Designing a minibinder against a bacterial nucleotidyltransferase domain

The binder covers a surface of helices, strands and loops on a bacterial nucleotidyltransferase domain-containing protein, where aromatic and aliphatic side chains lie among charged ones. The binder is a helical protein of 94 residues that meets this surface mainly through its first and third helices.

Target sequence: MRIGLGEKRRRELETELARSLEAIVALGAEKVILFGSLATGNVGKASDIDLIIVKETDKRFLDRADEFYLALDPTKAMDILVYTPQEFEAMQATSSFVRRAVREGRVLYEARPKG

Starting binder sequence: NKNYEEIKNKNIKEVIDELEKILGKDFLKKIEELLKRLMKNDDMFFKFYKKTQREKIEYYKKKKEEGKKKAVKEFKKKLEELIKEINKELDALQ

In silico complex, binder last:
Amino acid sequence: MRIGLGEKRRRELETELARSLEAIVALGAEKVILFGSLATGNVGKASDIDLIIVKETDKRFLDRADEFYLALDPTKAMDILVYTPQEFEAMQATSSFVRRAVREGRVLYEARPKG
Amino acid sequence: NKNYEEIKNKNIKEVIDELEKILGKDFLKKIEELLKRLMKNDDMFFKFYKKTQREKIEYYKKKKEEGKKKAVKEFKKKLEELIKEINKELDALQ
Repeated sequence: MRIGLGEKRRRELETELARSLEAIVALGAEKVILFGSLATGNVGKASDIDLIIVKETDKRFLDRADEFYLALDPTKAMDILVYTPQEFEAMQATSSFVRRAVREGRVLYEARPKG
Repeated sequence: NKNYEEIKNKNIKEVIDELEKILGKDFLKKIEELLKRLMKNDDMFFKFYKKTQREKIEYYKKKKEEGKKKAVKEFKKKLEELIKEINKELDALQ
């Protein structure tokens, strides 16, 4: 067991995530969910930051993460899935992947509804 | 629900179109069976999708900085590594 390598990786990812969250919110994210190994605490040497970002957008699915990667220029591995609010609601109702990500994940940010 | 299947179908169509654009039709034939398997396993589907999305972004950065030939070569290498990993995981489920 390589004690300390997973903990060092976890701290590096947490630092990168903390640095990134403010910029993600500034880009108009309505909700940010951390999932995967960092969220469950099962962090190994090769673990990544896995995020679901909920944001209104007209972009095709494959292009939505571009603005986040460009603005963040992450120094650690970061994987981003972006859904509109309507898509996220639909995915929660019917996708076992999204339900598990939400169940096992951690909501890092959620905007208040506009009044 | 129909909205989930529509989202998933749009996701995979966009990936197929982008992979054909960057790597050509021969690469798509090479992974045709994998794509069918991914449609049956949401976890592996979204793993493939999010990693391909990330590699697409790196492809366009490298293309701009180092030229198309080097960018295509590295993108193909990364995709082939991802494909091997996913096939291994899918095979383990049988």

Every structure here is a prediction, and every outcome comes from scoring the modelled interface, with nothing measured. Edits always refer to binder residues, and each variant is built from and compared with the running best, initially the starting binder.

1. What happens when Tyr4 goes to Pro and Glu80 to Lys? Predicted binding is stronger, and both edits are carried forward. At the start of the first helix, Tyr4 lay against the target's Met91, Thr94 and Ser95; Pro4 rests on its Ala90 and Ala93. Proline is well tolerated in a helix's first turn and may fit these small residues neatly. Position 80 has no steady target contact either way, though its share is not isolated.

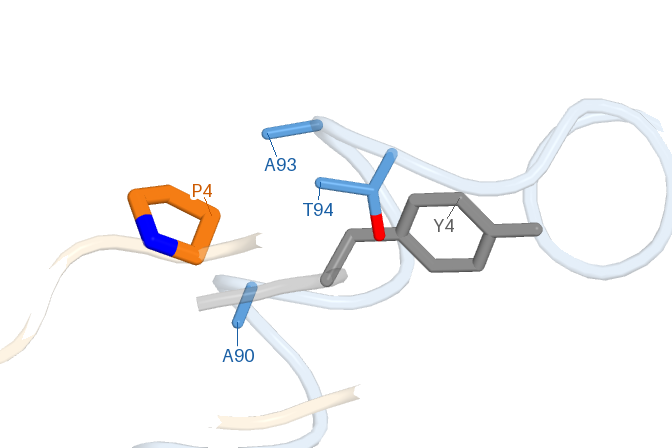
Tyr4 to Pro, overlaid on the new pose near target Ala90, Ala93 and Thr94, with the old side chain gray, the new one orange and target residues blue. Only one of the repeated predictions is pictured each time, with dashes for its possible hydrogen bonds; a bond that most other predictions lack is treated as absent in the text.

2. How does the design respond to Val15 to Ile and Glu33 to Lys? The modelled interface deteriorates, so neither edit is kept. Val15, in the first helix, sits against the target's Phe61 and Leu62, whereas Ile15 only grazes Leu62. The longer side chain may fit this spot less well. Position 33, in the second helix, stays clear of the target.

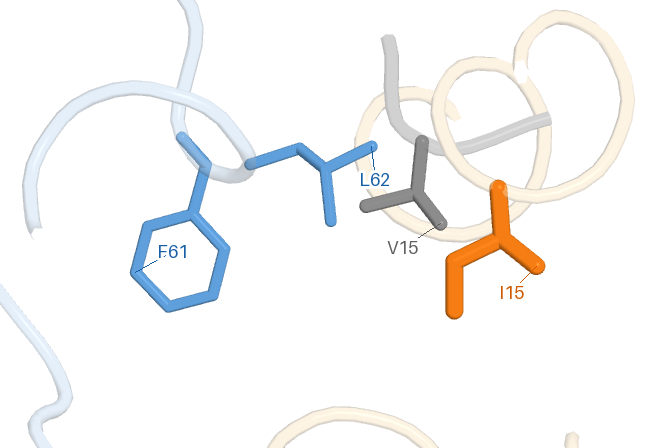
Val15 to Ile, beside target Phe61 and Leu62.

3. What about Asp42 to Ser and Phe46 to Tyr, both in the third helix? This variant is expected to be a much weaker binder and is dropped. Asp42 hydrogen-bonded to the target's Ser95 and Ser96 backbone, but Ser42 hardly reaches Ser96. Phe46 nestled among the target's Leu81, Tyr83, Met91, Phe97 and Val98; Tyr46 keeps Phe97, meets Phe35 and hydrogen-bonds to Asp50. The binder also docks differently, and either edit could be responsible.

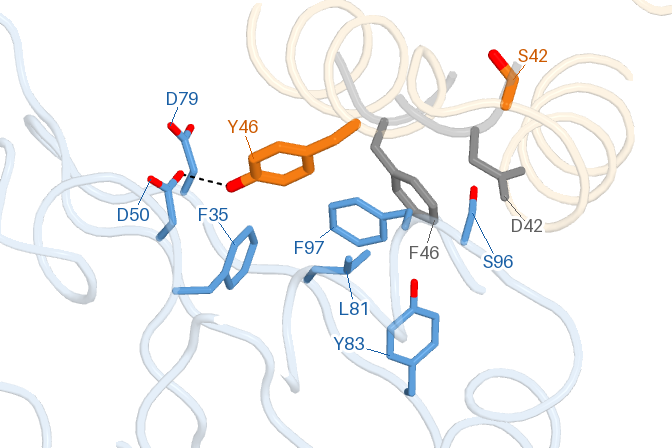
Phe46 to Tyr and Asp42 to Ser, with target Phe35, Asp50, Ser96 and Phe97.

4. Where do Glu14 to Lys and Gln53 to Leu lead? Predicted binding is far weaker, and the running best stands. Glu14 lay against the target's Arg60 and hydrogen-bonded to its Phe61 backbone, while Gln53 bonded to its Ile80 backbone. Lysine could be repelled by Arg60, and a leucine side chain cannot hydrogen-bond. The variant cannot be placed reliably, so these explanations remain inferences.

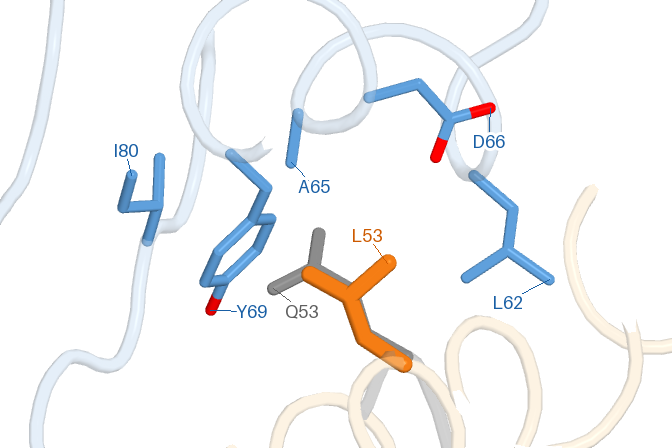
Gln53 to Leu, near target Ala65, Tyr69 and Ile80.

5. How do Glu18 to Lys and Arg54 to Asn fare? The pair is computed to be strongly unfavorable and is discarded. Lys18 replaces a like-charge encounter with the target's Asp63 by a salt bridge. In the third helix, however, Arg54 formed salt bridges with the target's Asp48 and Asp79, and the short, neutral Asn54 manages only a hydrogen bond to Asp79. That loss plausibly outweighs the gain.

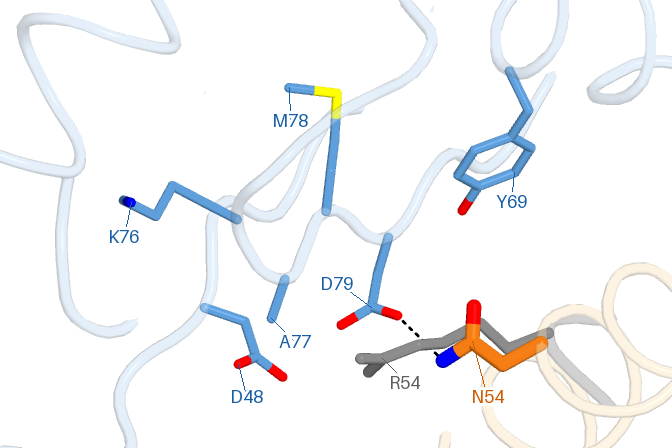
Arg54 to Asn, with target Asp48, Lys76 and Asp79.

6. What follows from Asn11 to Phe and Lys56 to Asp? The modelled interface deteriorates sharply, and both edits are left behind. Phe11 gives up a hydrogen bond to the target's Glu87 but lies against its Phe61, Tyr83 and Glu87. Lys56 paired with the target's Asp63 and Asp66 and bonded to its Leu62 backbone; Asp56 holds none of these. An acid facing an acidic patch is the likelier cause.

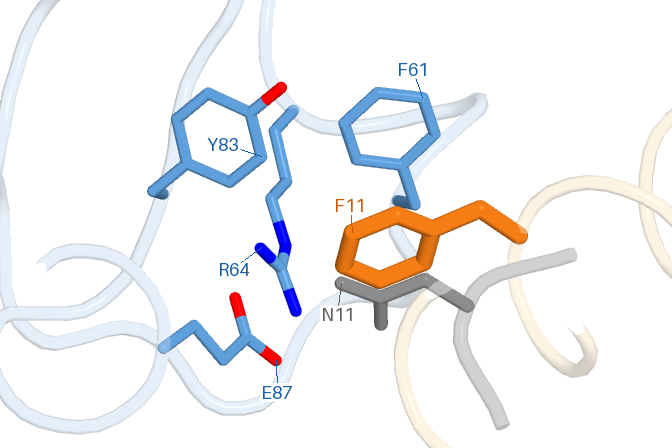
Asn11 to Phe, among target Phe61, Tyr83 and Glu87.

7. What do Lys8 to Thr, Glu14 to Phe and Asp43 to Asn do together? The variant is far inferior by the score and is set aside. Lys8 leaned on the target's Met91, Glu14 bonded to its Phe61 backbone, and Asp43 formed a salt bridge with its Arg100. The replacements respectively lack the reach, the hydrogen-bond acceptor and the charge. No dependable docking emerges to show which matters most.

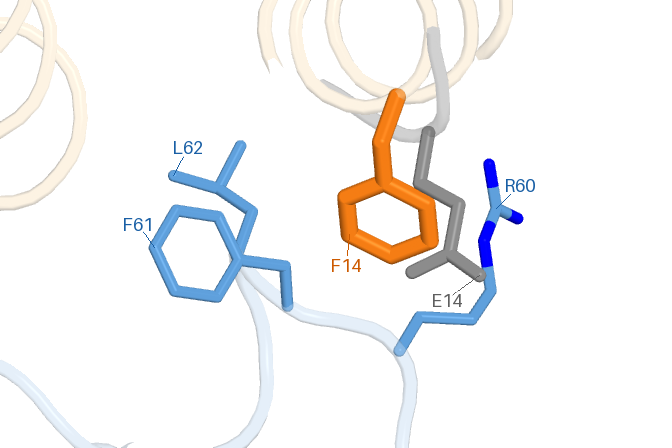
Glu14 to Phe, overlaid on the earlier pose beside target Arg60, Phe61 and Leu62.

8. What is the effect of Glu18 to Ala with Asp42 to Ile? Predicted binding is much weaker, so the running best is unchanged. Glu18 touched the target's Leu62, close to the like-charged Asp63, and Asp42 hydrogen-bonded at its Ser95 and Ser96. The variant's placement is uncertain, but an isoleucine side chain cannot make those bonds. As in variant 3, a large decline accompanies the removal of Asp42.

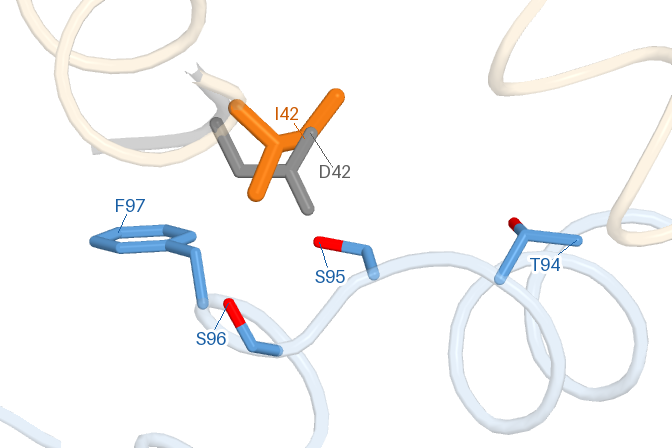
Asp42 to Ile, overlaid on the earlier pose near target Ser95, Ser96 and Phe97.

9. How does the first helix take Glu14 to Arg and Glu18 to Gln? The result is expected to be a far weaker binder and is not retained. Gln18 hydrogen-bonds to the target's Asp63 and Leu62 backbone. Arg14 gains a salt bridge with the target's Glu87, but loses the bond to its Phe61 backbone and approaches its Arg64. As with lysine, positive charge may be unwelcome among these arginines.

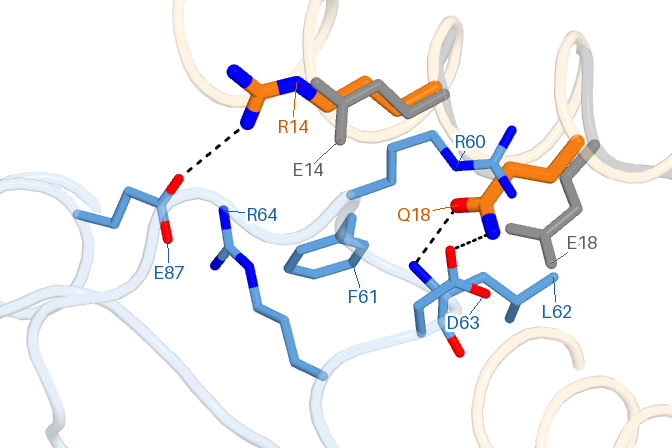
Glu14 to Arg and Glu18 to Gln, with target Arg60, Asp63, Arg64 and Glu87.

10. And if Asn11 goes to Ile, Glu14 to Gln and Glu18 to Asp? The modelled interface improves, making this the running best. Ile11 loses the hydrogen bond to the target's Glu87 but offers a nonpolar surface to its Phe61. Gln14 bonds to the backbone of both target Phe61 and Leu62. Asp18 forms a salt bridge with the target's Arg60, though it remains near Asp63. The credit cannot be divided among the edits.

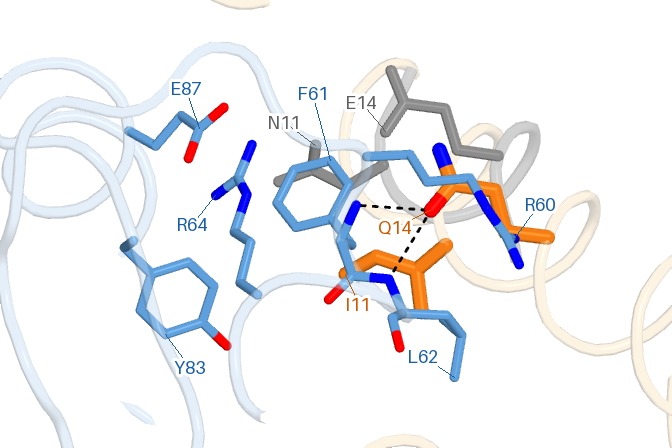
Glu14 to Gln and Asn11 to Ile, near target Arg60, Phe61, Leu62 and Glu87.

11. What comes of Asp18 to Gly with Phe46 to Tyr? Predicted binding is about the same, and the edits are not adopted. Gly18 forfeits the salt bridge to the target's Arg60. As the pose shifts, position 46 leaves the target's Met91, keeps Phe97, meets Phe35 and Leu81, and hydrogen-bonds to Asp50. A loss and a gain may cancel here, which suggests that tyrosine alone does not explain variant 3.

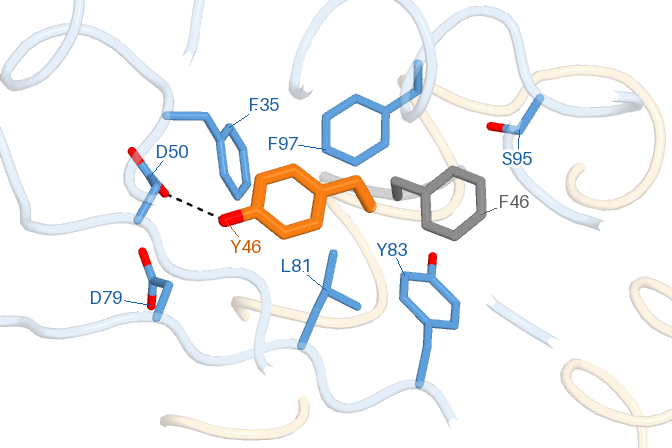
Phe46 to Tyr, with target Phe35, Asp50, Leu81 and Phe97.

12. How do Ile11 to Leu, Lys51 to Arg and Ile57 to Tyr compare? They are computed to be roughly neutral, so the running best stays. Leu11 extends from the target's Phe61 to its Tyr83 and Glu87, and Tyr57 touches its Asp66 as well as Tyr69. Arg51 keeps the positive charge yet loses lysine's salt bridges to the target's Asp48 and Asp79. The added packing may merely offset that loss.

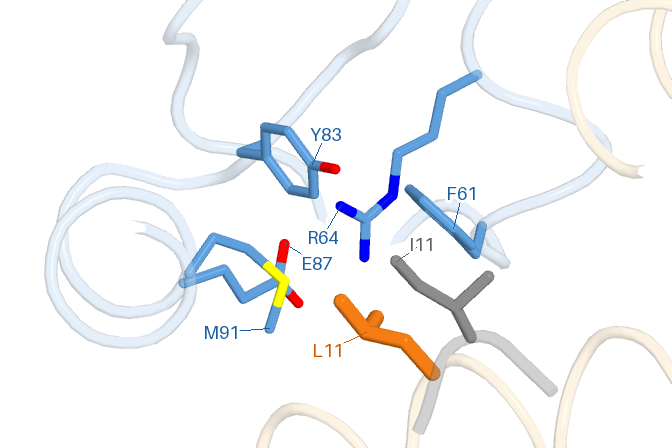
Ile11 to Leu, overlaid on the new pose among target Phe61, Tyr83 and Glu87.

13. What changes with Lys2 to Tyr and Phe46 to Glu? This variant is inferior by the score and goes no further. In the opening loop, Tyr2 settles on the target's Ala90, which lysine only brushed. Glu46 hydrogen-bonds to the target's Tyr83 and still touches Phe97, but loses Met91. Placing a charge in this largely nonpolar pocket probably costs more than the bond repays.

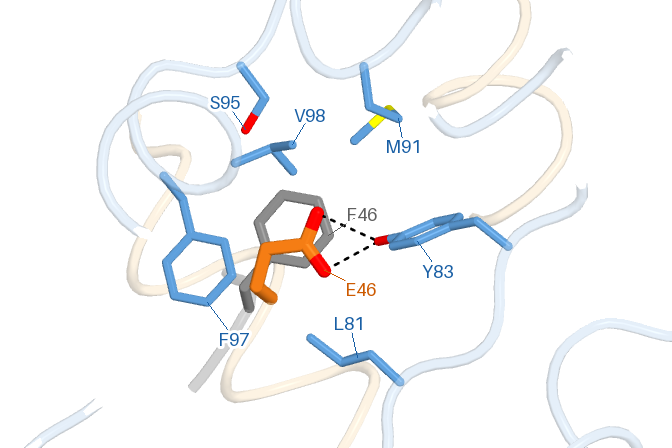
Phe46 to Glu, near target Tyr83, Met91 and Phe97.

14. What results from Ile31 to Leu with Phe46 to Tyr? The variant is expected to be a stronger binder and becomes the running best. The pose shifts, and Tyr46 again trades the target's Met91 for Phe35 and Leu81, keeping Phe97 and bonding to Asp50. Unlike variants 3 and 11, this one retains both Asp42 and Asp18, which may let the tyrosine pay off. Position 31, in the second helix, has no steady target contact, but could contribute indirectly.

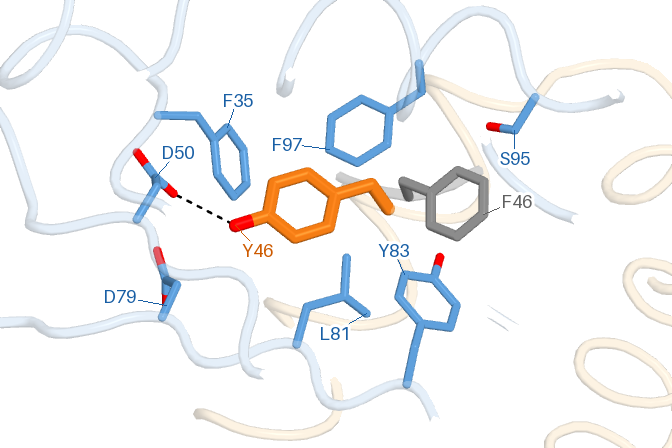
Phe46 to Tyr, among target Phe35, Asp50, Leu81 and Phe97.

15. Where do Gln14 to Glu and Val15 to Ile leave the design? Predicted binding is weaker, and neither edit survives. In a shifted pose, Glu14 keeps the bond to the target's Phe61 backbone and adds one to Leu62. Ile15 loses valine's contact with the target's Phe61, as in variant 2. That repetition points toward the isoleucine, though it is never tested alone.

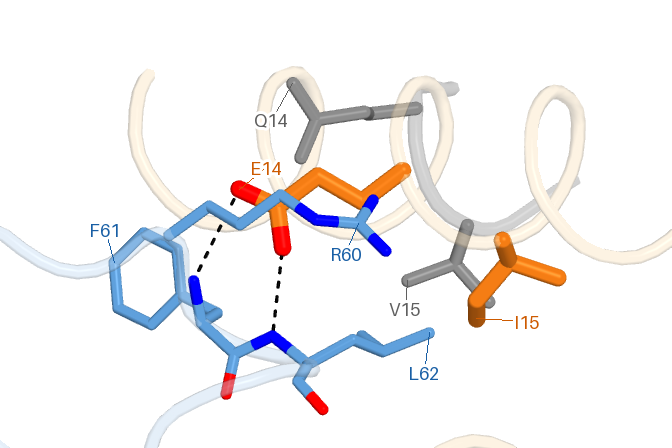
Gln14 to Glu and Val15 to Ile, overlaid on the new pose beside target Arg60, Phe61 and Leu62.

16. What about Ile11 to Asn, Gln14 to Glu and Lys30 to Glu? The modelled interface is essentially as good as before, and the running best is kept. Asn11 stays on the target's Phe61, exchanging packing against Tyr83 and Glu87 for a hydrogen bond to Glu87. Glu14 reproduces glutamine's contacts, and position 30 stays off the target. Positions 11 and 14 thus seem to allow some choice, adding to the suspicion of Ile15.

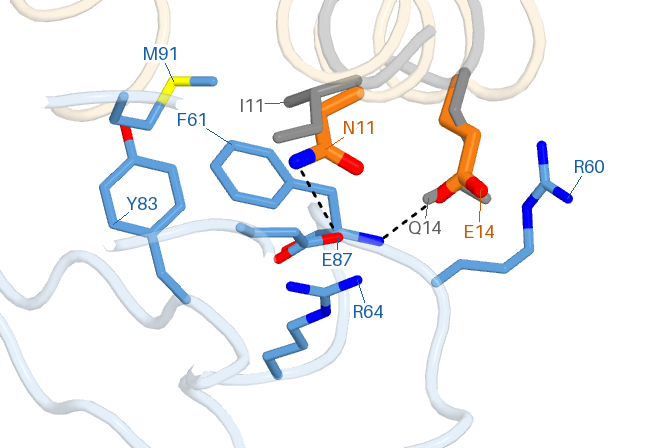
Ile11 to Asn and Gln14 to Glu, with target Arg60, Phe61, Tyr83 and Glu87.

17. How does the design take Glu5 to Leu and Tyr46 to Glu? The combination is computed to be highly unfavorable and is rejected. Leu5 touches the target's Thr94 but cannot keep glutamate's hydrogen bond to it. Glu46 bonds to the target's Tyr83 and stays by Phe97, while losing Phe35, Leu81 and the bond to Asp50. Together with variant 13, this suggests that an acid substitutes poorly for the ring.

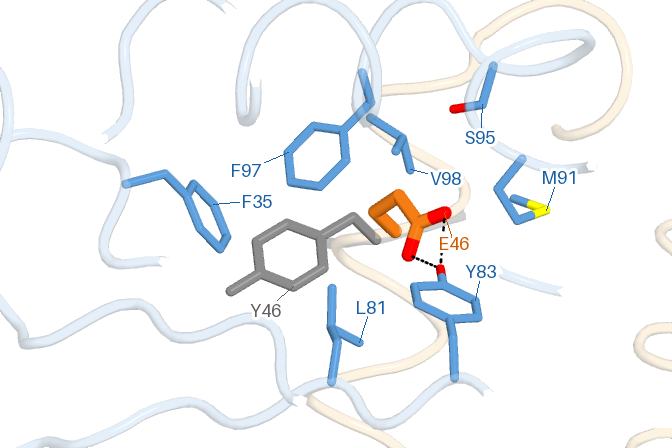
Tyr46 to Glu, near target Phe35, Leu81, Tyr83 and Phe97.

18. What happens with Asp42 to Ala and Tyr46 to Ile? The variant is inferior by the score, so the running best holds. Ala42 still touches the target's Ser95 but loses the hydrogen bonds to Ser96. Ile46 suits the nonpolar Leu81, Met91 and Phe97 of the target, yet no longer reaches Phe35 or bonds to Asp50. Either loss of hydrogen bonding could explain the decline.

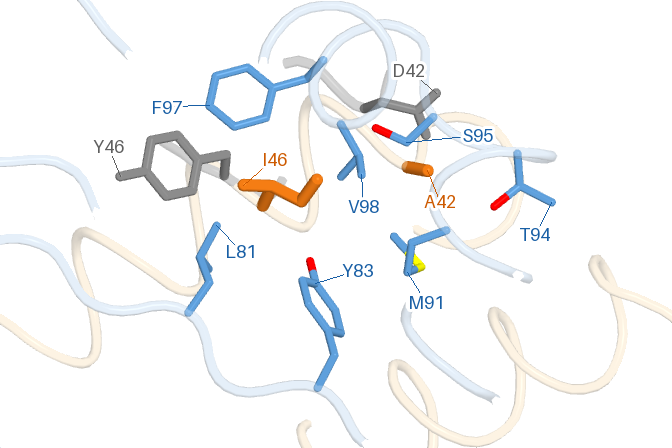
Tyr46 to Ile and Asp42 to Ala, with target Leu81, Met91, Ser95 and Phe97.

The overall best is variant 14, with a confidently modelled interface and far stronger predicted binding than the starting binder. It carries Tyr4 to Pro, Asn11 to Ile, Glu14 to Gln, Glu18 to Asp, Ile31 to Leu, Phe46 to Tyr and Glu80 to Lys.

Final binder sequence: NKNPEEIKNKIIKQVIDDLEKILGKDFLKKLEELLKRLMKNDDMFYKFYKKTQREKIEYYKKKKEEGKKKAVKEFKKKLKELIKEINKELDALQ

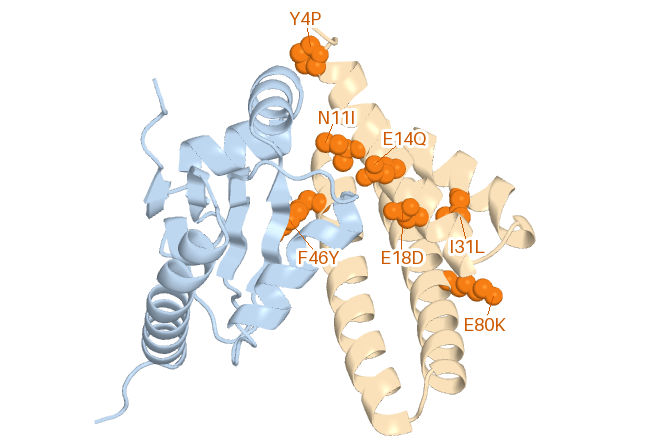
The final complex, with the target pale blue, the binder pale orange and side chains that differ from the start as orange spheres.

Since edits always came in groups, preferences at single positions are inferred. For this target, the predictions favor nonpolar cover for its Phe61 and Leu62, supplied by the binder's Ile11, Val15, Phe45 and Tyr49, and a compact Pro4 against its Ala90 and Ala93. At binder position 46 they favor an aromatic ring, with tyrosine able to reach the target's Asp50.

Around this core, they favor matched polar partners: Gln or Glu at binder position 14 for the target's Phe61 backbone, Asp18 for its Arg60, Asp42 for its Ser95 and Ser96, and Asp43 for its Arg100. The binder's Arg54 complements the target's Asp48 and Asp79, and Lys56 its Asp63 and Asp66. The changes to avoid, by these predictions, are basic or aromatic residues at 14, isoleucine at 15, an acid at 46, and the loss of Asp42, Arg54 or Lys56.